A nanobody against the endoribonuclease Cas2

The target is the CRISPR-associated endoribonuclease Cas2, a component of prokaryotic adaptive immunity. The site considered here spans helices, neighbouring strands and loops, and mixes hydrophobic with charged side chains. The binder is a 126-residue nanobody, numbered sequentially rather than by an antibody scheme. All structures and binding effects are computed predictions, not measurements.

Target sequence: MAQGRKRYLVAYDIRDSKRLRKVHKTMLGYGWSMQYSVFICDLDVMELIAMKTELAEIIHHAEDSIAMIDIGDPSQRGSGCFQFMGAAIPLPTSGPVIL

Starting nanobody: EVQLVESGGGVVQPGGSLRLSCAASGFTLSDYLTYWYRQAAGIERELIASIGVTGLTNYVKSVKGRFTISRDNSENTMYLQMNSLRAEDTGLYYCAKFAGGPSFEDFLKAKDYYYWGQGTLVTVSS

Here is the predicted structure of the unmutated complex.
Amino acid sequence: MAQGRKRYLVAYDIRDSKRLRKVHKTMLGYGWSMQYSVFICDLDVMELIAMKTELAEIIHHAEDSIAMIDIGDPSQRGSGCFQFMGAAIPLPTSGPVIL
Amino acid sequence: EVQLVESGGGVVQPGGSLRLSCAASGFTLSDYLTYWYRQAAGIERELIASIGVTGLTNYVKSVKGRFTISRDNSENTMYLQMNSLRAEDTGLYYCAKFAGGPSFEDFLKAKDYYYWGQGTLVTVSS
Repeated sequence: MAQGRKRYLVAYDIRDSKRLRKVHKTMLGYGWSMQYSVFICDLDVMELIAMKTELAEIIHHAEDSIAMIDIGDPSQRGSGCFQFMGAAIPLPTSGPVIL
Repeated sequence: EVQLVESGGGVVQPGGSLRLSCAASGFTLSDYLTYWYRQAAGIERELIASIGVTGLTNYVKSVKGRFTISRDNSENTMYLQMNSLRAEDTGLYYCAKFAGGPSFEDFLKAKDYYYWGQGTLVTVSS
């Protein structure tokens, strides 16, 4: 569907372990995990509003932070902008990643 | 295996009501953003309602106030209650699960944003 989606890089720093687990679970419903607290989310406007609203109900607004970075239109940006270093990268277990 | 099976479609007069069901298997409905879409003949599927991980619901303007999305977590089933139906609501209704996942590998392998059901037909006619 031609939905006018934007790609967001979402990174968060949650100061409480219970809230952190709940934020992570919520983010699995909106995107793909790059690292435990870093997600790629391809969302239209309604999905973005839903995600923001659900996250706002979980976080402590004085202690926690969430960054949401618009990294462009997924139809025009491939995976070639991603670069990884280290053994903690969540890449396929075999063969090189074709970005 | 992720499966979504819609049911409850049928023929109804304008102003009537229907309740659609989406039985899910292979995943827990409440762990993911899930949707109802519809498709009229010759038109792309359009989003009509969603229910989020915390239970937050959203609706497009054309159905807001008439349709209600809900779920029963004990039955792993999502519902769409459709009231005050109009001819323009005629179409094939699909439930969908956002594909999301716990790894970047899942993102690189993703071919669609959603897993889809087969659809259930709703016809609103006099």

In the starting model, the binder's CDR1 and CDR2 loops face the helices bearing target Tyr30, Glu47 and Glu54, while CDR3 lies across the strands around target Trp32. Each mutant is made from, and compared with, the best design so far, called the incumbent.

The first mutant is Leu108Ile+Tyr114Asp, in CDR3. Binder Leu108 only grazes target Ser79, Pro92 and Val97, while Tyr114 hydrogen-bonds to target Arg5 and Glu47. The variant behaves as an improved binder in the prediction and becomes the incumbent. Ile108 rests against target Pro92, Asp114 forms a salt bridge with target Arg5, and binder Phe98 exchanges target Trp32 for Arg5, Leu43 and Glu47. Either the packing or the charge pair could account for the gain.

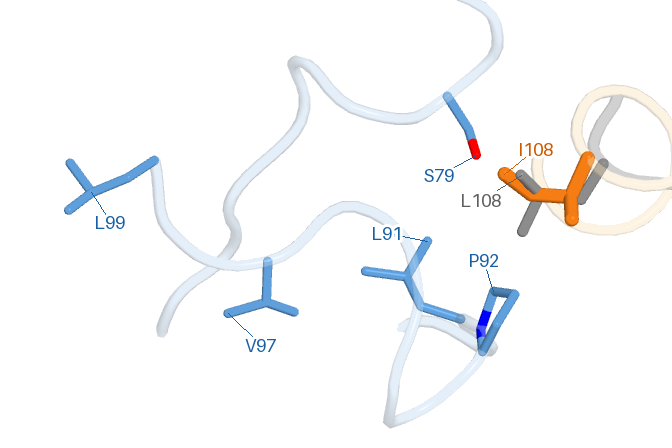
Leu108Ile near target Ser79, Pro92 and Val97, with the old side chain in gray, the new one in orange and target residues in blue. Only one of the repeated predictions is pictured each time, with dashes for its possible hydrogen bonds; the text counts only contacts that most of the models share.

Tyr32Phe removes the hydroxyl from a CDR1 ring that lies against target Gly29. The variant is predicted to bind about as well as the incumbent and is not kept. Phenylalanine makes the same contact, suggesting that the hydroxyl contributes little.

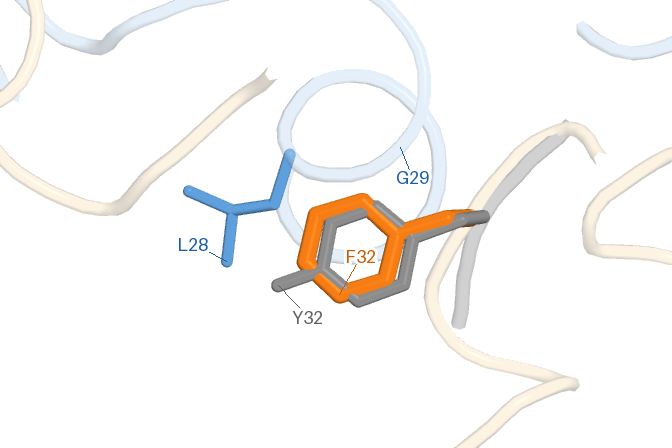
Tyr32Phe beside target Leu28 and Gly29.

Tyr32Leu replaces the same ring on target Gly29 with a branched aliphatic side chain. Modelled binding is diminished, and tyrosine stays. Leucine still touches Gly29, so the contacts alone do not explain the loss. A flat ring may cover the backbone exposed at a glycine better than leucine can.

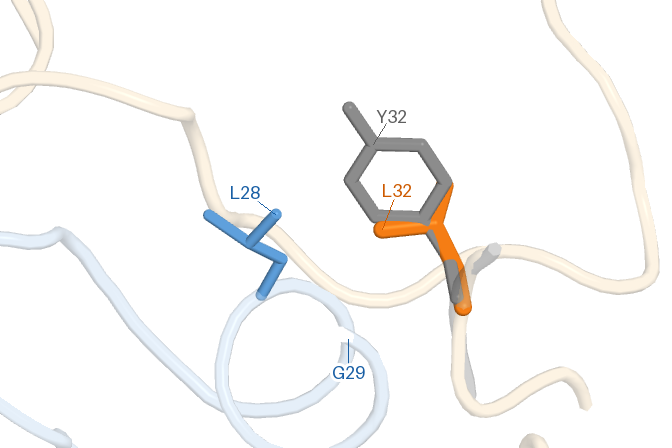
Tyr32Leu beside target Leu28 and Gly29.

Tyr113Ser shortens a CDR3 residue that, in this incumbent, only brushes target Met1. With this substitution, predicted binding stays put, and the incumbent stands. Serine finds no steady partner, and the ring apparently has little to lose in this pose.

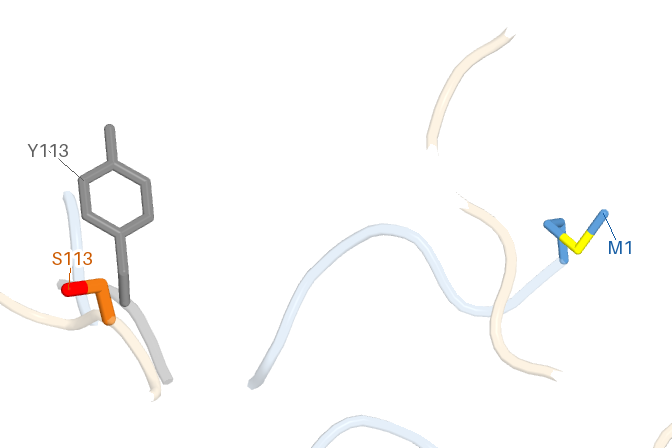
Tyr113Ser near target Met1.

Gly52Asn+Pro102Ile alters two lightly engaged residues: Gly52 in CDR2 skims target Tyr30 and Glu54, and Pro102 in CDR3 skims target Leu28 and Ser33. Computed affinity decreases sharply, and the pair is discarded. The nanobody can no longer be placed reliably, so no new contacts can be assigned. Glycine and proline both have unusual backbone preferences, and replacing either might distort its loop.

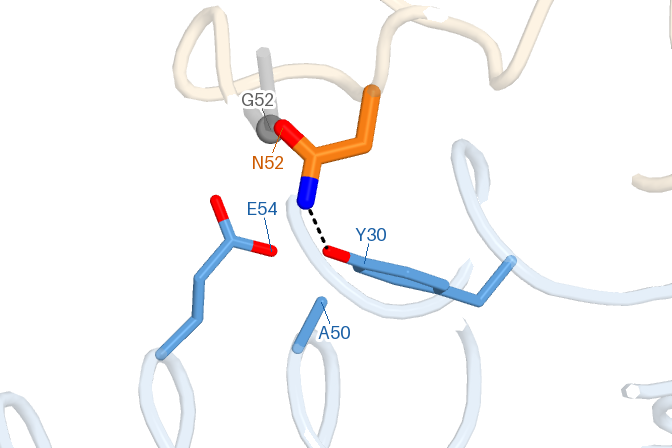
Gly52Asn near target Tyr30, Ala50 and Glu54.

Asp114Lys reverses the charge of the CDR3 residue paired with target Arg5. The variant behaves as a greatly improved binder in the model and becomes the incumbent. Lys114 forms a salt bridge with target Glu47, despite lying near the positive Arg5. Binder Phe98 regains target Trp32, the backbone of binder Gly100 hydrogen-bonds to that tryptophan, and binder Tyr113 settles against target Arg5. Tyrosine at position 114 reaches both charged partners, aspartate pairs with the arginine and lysine with the glutamate; the last arrangement seems to seat CDR3 best.

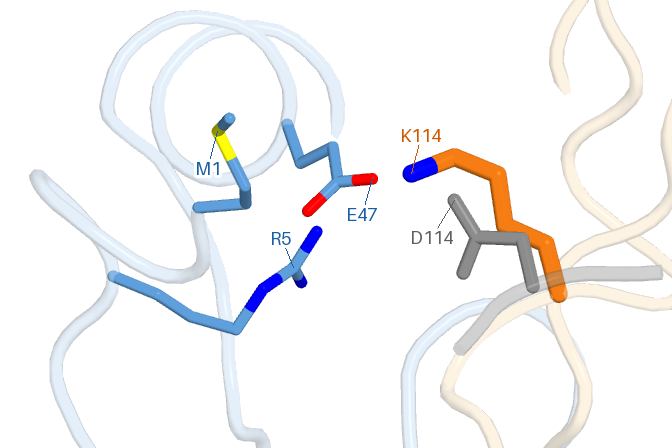
Asp114Lys with target Met1, Arg5 and Glu47.

Val53Met lengthens a CDR2 residue that sits against target Thr26 and hydrogen-bonds through its backbone to target Glu54. The variant is expected to bind far less avidly than the incumbent and is dropped. Methionine keeps both contacts and adds target Gly29 and Tyr30, but hydrogen bonds vanish between binder Leu33 and target Gly29, and between binder Gly100 and target Trp32. The longer side chain may wedge the surfaces apart, gaining contact at the expense of backbone fit.

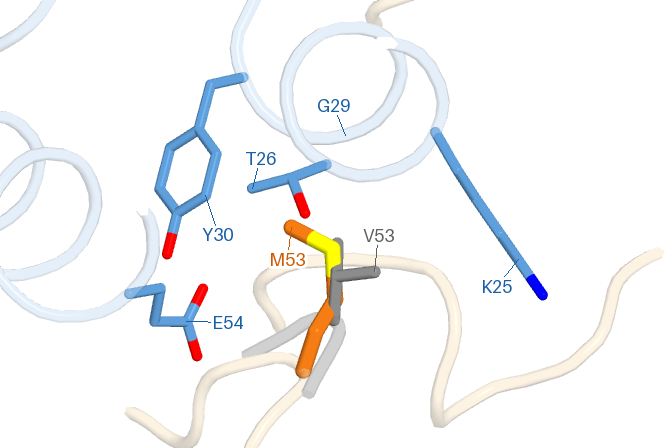
Val53Met among target Thr26, Gly29, Tyr30 and Glu54.

In Gly55Leu+Tyr113Phe, the CDR2 glycine just reaches target Glu54, whereas Tyr113 now lies against target Arg5, Trp32, Asp42, Ile98 and Leu99 and hydrogen-bonds to Asp42. Predicted binding is severely diminished, and neither substitution is retained. No dependable bound arrangement emerges. Leucine may strain a turn that needs glycine, or the lost hydroxyl may matter now that position 113 is engaged; the pair cannot distinguish these causes.

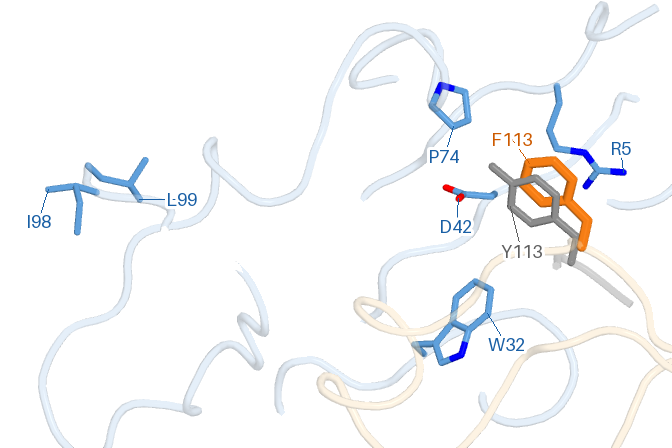
Tyr113Phe among target Arg5, Trp32, Asp42, Ile98 and Leu99.

Phe98Ser+Ser103Gly trims two CDR3 residues. Binder Phe98 is nestled against target Tyr30, Trp32 and Leu43, while Ser103 has marginal contact with target Trp32 and Ser33. With these substitutions, computed binding goes down steeply, and the incumbent stands. Ser98 trades the ring's packing for a hydrogen bond to the backbone of target Gly29, and Gly103 remains peripheral. Binder Gly100 and Tyr113 lose their hydrogen bonds to the target. Lost hydrophobic cover is a plausible cause, although added flexibility at position 103 could contribute.

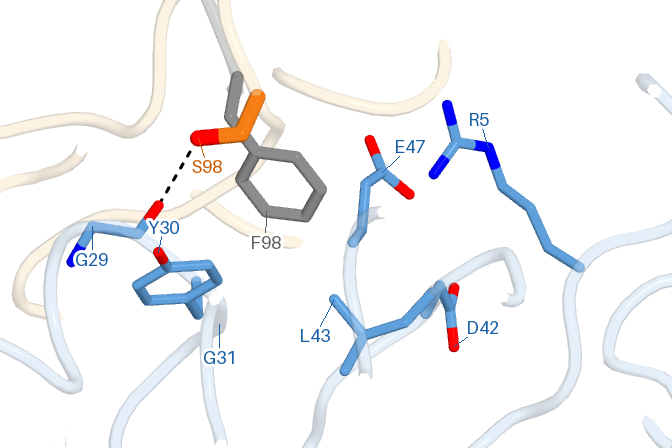
Phe98Ser near target Gly29, Tyr30 and Leu43.

Leu56Tyr+Phe98Leu enlarges a CDR2 residue lying on target Ala50, Thr53 and Glu54, and again replaces the ring on target Tyr30, Trp32 and Leu43. Predicted affinity increases, and this mutant becomes the incumbent. Tyr56 covers target Thr53 and Glu54, while Leu98 keeps only target Tyr30. The hydrogen bonds of binder Gly100 and Tyr113 disappear here too, so they seem dispensable. Leucine may preserve the nonpolar contact that serine lacks, and tyrosine may offer the helix a broader face, but neither can be credited separately.

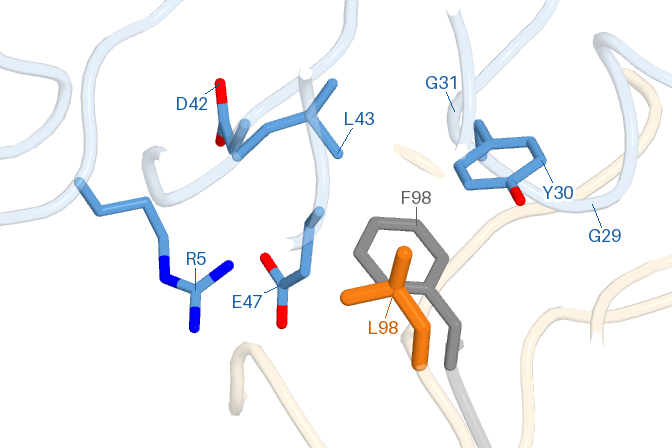
Phe98Leu near target Tyr30, Leu43 and Glu47.

Phe107Arg+Ala110Met changes two CDR3 residues resting on target Trp32, of which Phe107 also meets target Arg7, Ile40 and Phe82. The variant behaves as a compromised binder in the prediction and is set aside. Both new residues touch Trp32, and Arg107 gains a salt bridge with target Asp42 but gives up the ring's other partners. The charge pair may not repay the lost packing, or methionine may crowd the tryptophan.

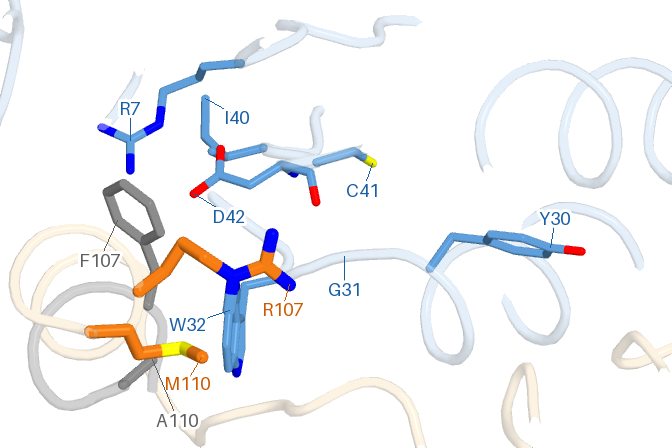
Phe107Arg+Ala110Met among target Arg7, Trp32, Ile40 and Asp42.

Tyr32Leu is next made in the current incumbent, where the ring still lies on target Gly29. The variant is predicted to bind far less avidly and is not adopted. Leucine keeps the local contact, but backbone hydrogen bonds are lost between binder Asp31 and target Gly29, and between binder Phe104 and target Ser33. Binder Phe107 also leaves target Phe82. These distant changes suggest that the ring helps orient the whole nanobody.

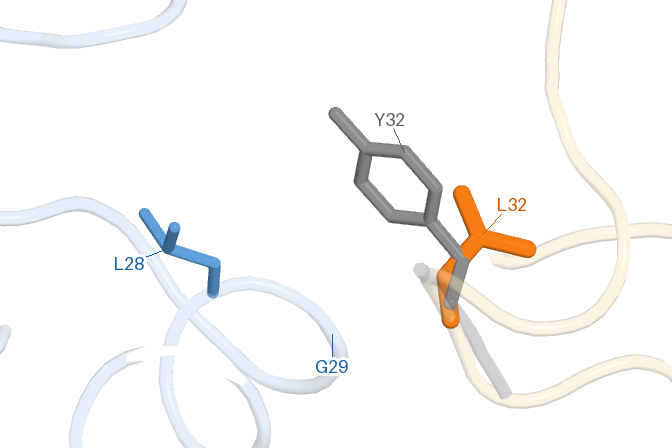
Tyr32Leu with target Leu28 and Gly29.

Tyr32Thr+Gly101Thr replaces that ring on target Gly29 together with a CDR3 glycine whose backbone pairs with those of target Gly31 and Ser33. Modelled binding is diminished, and the incumbent remains. Thr32 touches target Gly29 and hydrogen-bonds to its backbone, but Thr101 only grazes target Gly31 and Trp32. Binder Leu33 and Phe104 also lose backbone hydrogen bonds. A branched residue at 101 probably obstructs the close approach of the chains, though the missing ring could also explain the decline.

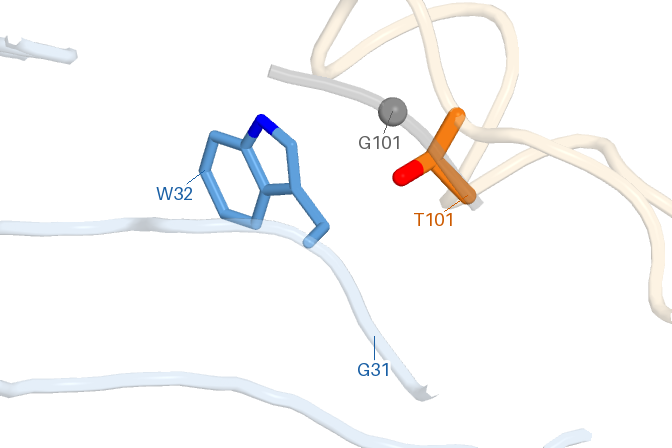
Gly101Thr near target Gly31 and Trp32, with the old binder laid onto the new pose.

Glu105Trp places a large ring at a CDR3 position with no persistent target contact. Computed affinity is maintained, and glutamate stays. Trp105 reaches target Leu91 and Pro92, but this peripheral packing appears to add little.

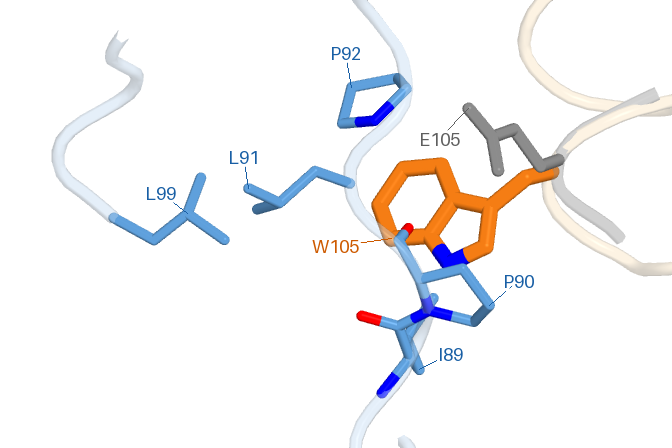
Glu105Trp near target Ile89, Pro90, Leu91 and Pro92.

Phe104Ile alters a CDR3 residue that sits among target Met34, Phe82, Phe84 and Ile89 and shares a backbone hydrogen bond with target Ser33. The variant is predicted to behave like the incumbent and is not carried forward. Isoleucine contacts target Met34, Phe84 and Ala88 without the hydrogen bond, while binder Phe107 gains target Met34 and binder Ile108 leaves target Pro92. This hydrophobic patch seems able to accommodate either shape.

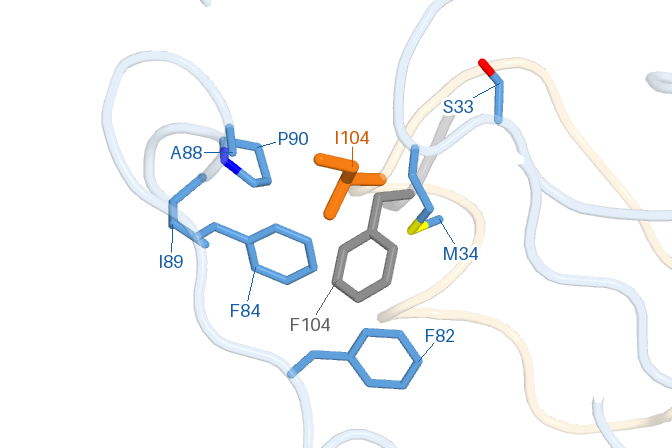
Phe104Ile among target Met34, Phe82, Phe84, Ala88 and Ile89.

Tyr35Arg+Gly52Glu introduces two charges. Tyr35 in CDR1 leans on and hydrogen-bonds to target Glu47, and Gly52 in CDR2 lies just within reach of target Tyr30 and Glu54. Predicted affinity decreases greatly, and the pair is rejected. The model yields no trustworthy placement. Glutamate may crowd the interface or repel target Glu54, and arginine may fail to replace the ring despite its complementary charge.

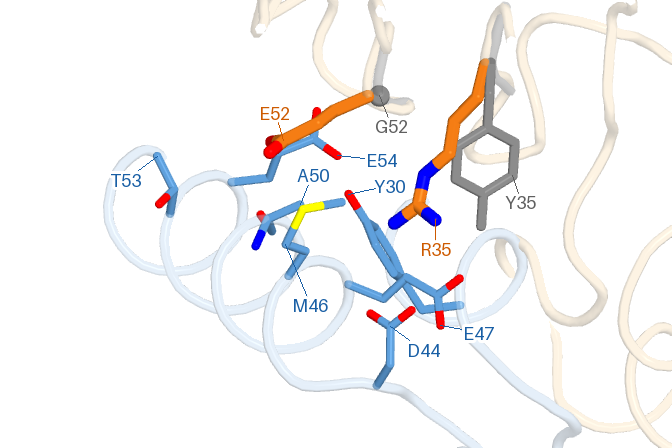
Tyr35Arg+Gly52Glu near target Tyr30, Glu47 and Glu54, with the variant laid onto the earlier design's pose.

The best design overall is Leu56Tyr+Phe98Leu+Leu108Ile+Tyr114Lys relative to the start. It is predicted to bind far better than the starting nanobody, with a confidently modelled interface.

Final nanobody: EVQLVESGGGVVQPGGSLRLSCAASGFTLSDYLTYWYRQAAGIERELIASIGVTGYTNYVKSVKGRFTISRDNSENTMYLQMNSLRAEDTGLYYCAKLAGGPSFEDFIKAKDYKYWGQGTLVTVSS

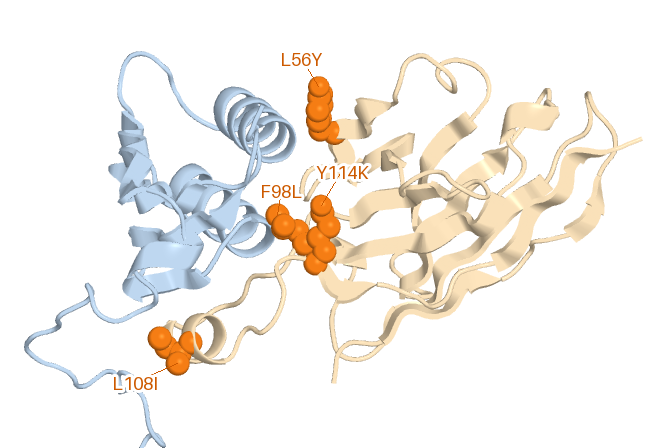
The final complex, with the target in pale blue, the binder in pale orange and side chains that differ from the start as orange spheres.

The predictions favor a binder whose backbone lies close to target Gly29, Gly31 and Ser33, pairing with them through binder Asp31, Leu33, Gly101 and Phe104. The clearest single gain is lysine at binder position 114, opposite target Glu47, which binder Tyr35 also engages. Binder position 32 prefers an aromatic ring over target Gly29, and position 53 a compact side chain, with binder Val53 and Thr54 hydrogen-bonding to target Glu54. Hydrophobic residues suit binder position 98 over target Tyr30, position 107 over target Trp32 and Ile40, and position 104, where phenylalanine and isoleucine serve about equally. Binder Tyr56, Leu98 and Ile108 are supported only as members of pairs.

The predictions disfavor leucine at binder position 32 and methionine at 53. On the weaker evidence of double mutants, they also argue against replacing binder glycines 52, 55 and 101, or putting serine at 98 or arginine at 35 or 107. Extra contacts alone do not ensure a predicted gain on this target, especially when they disturb the close fit of the two backbones.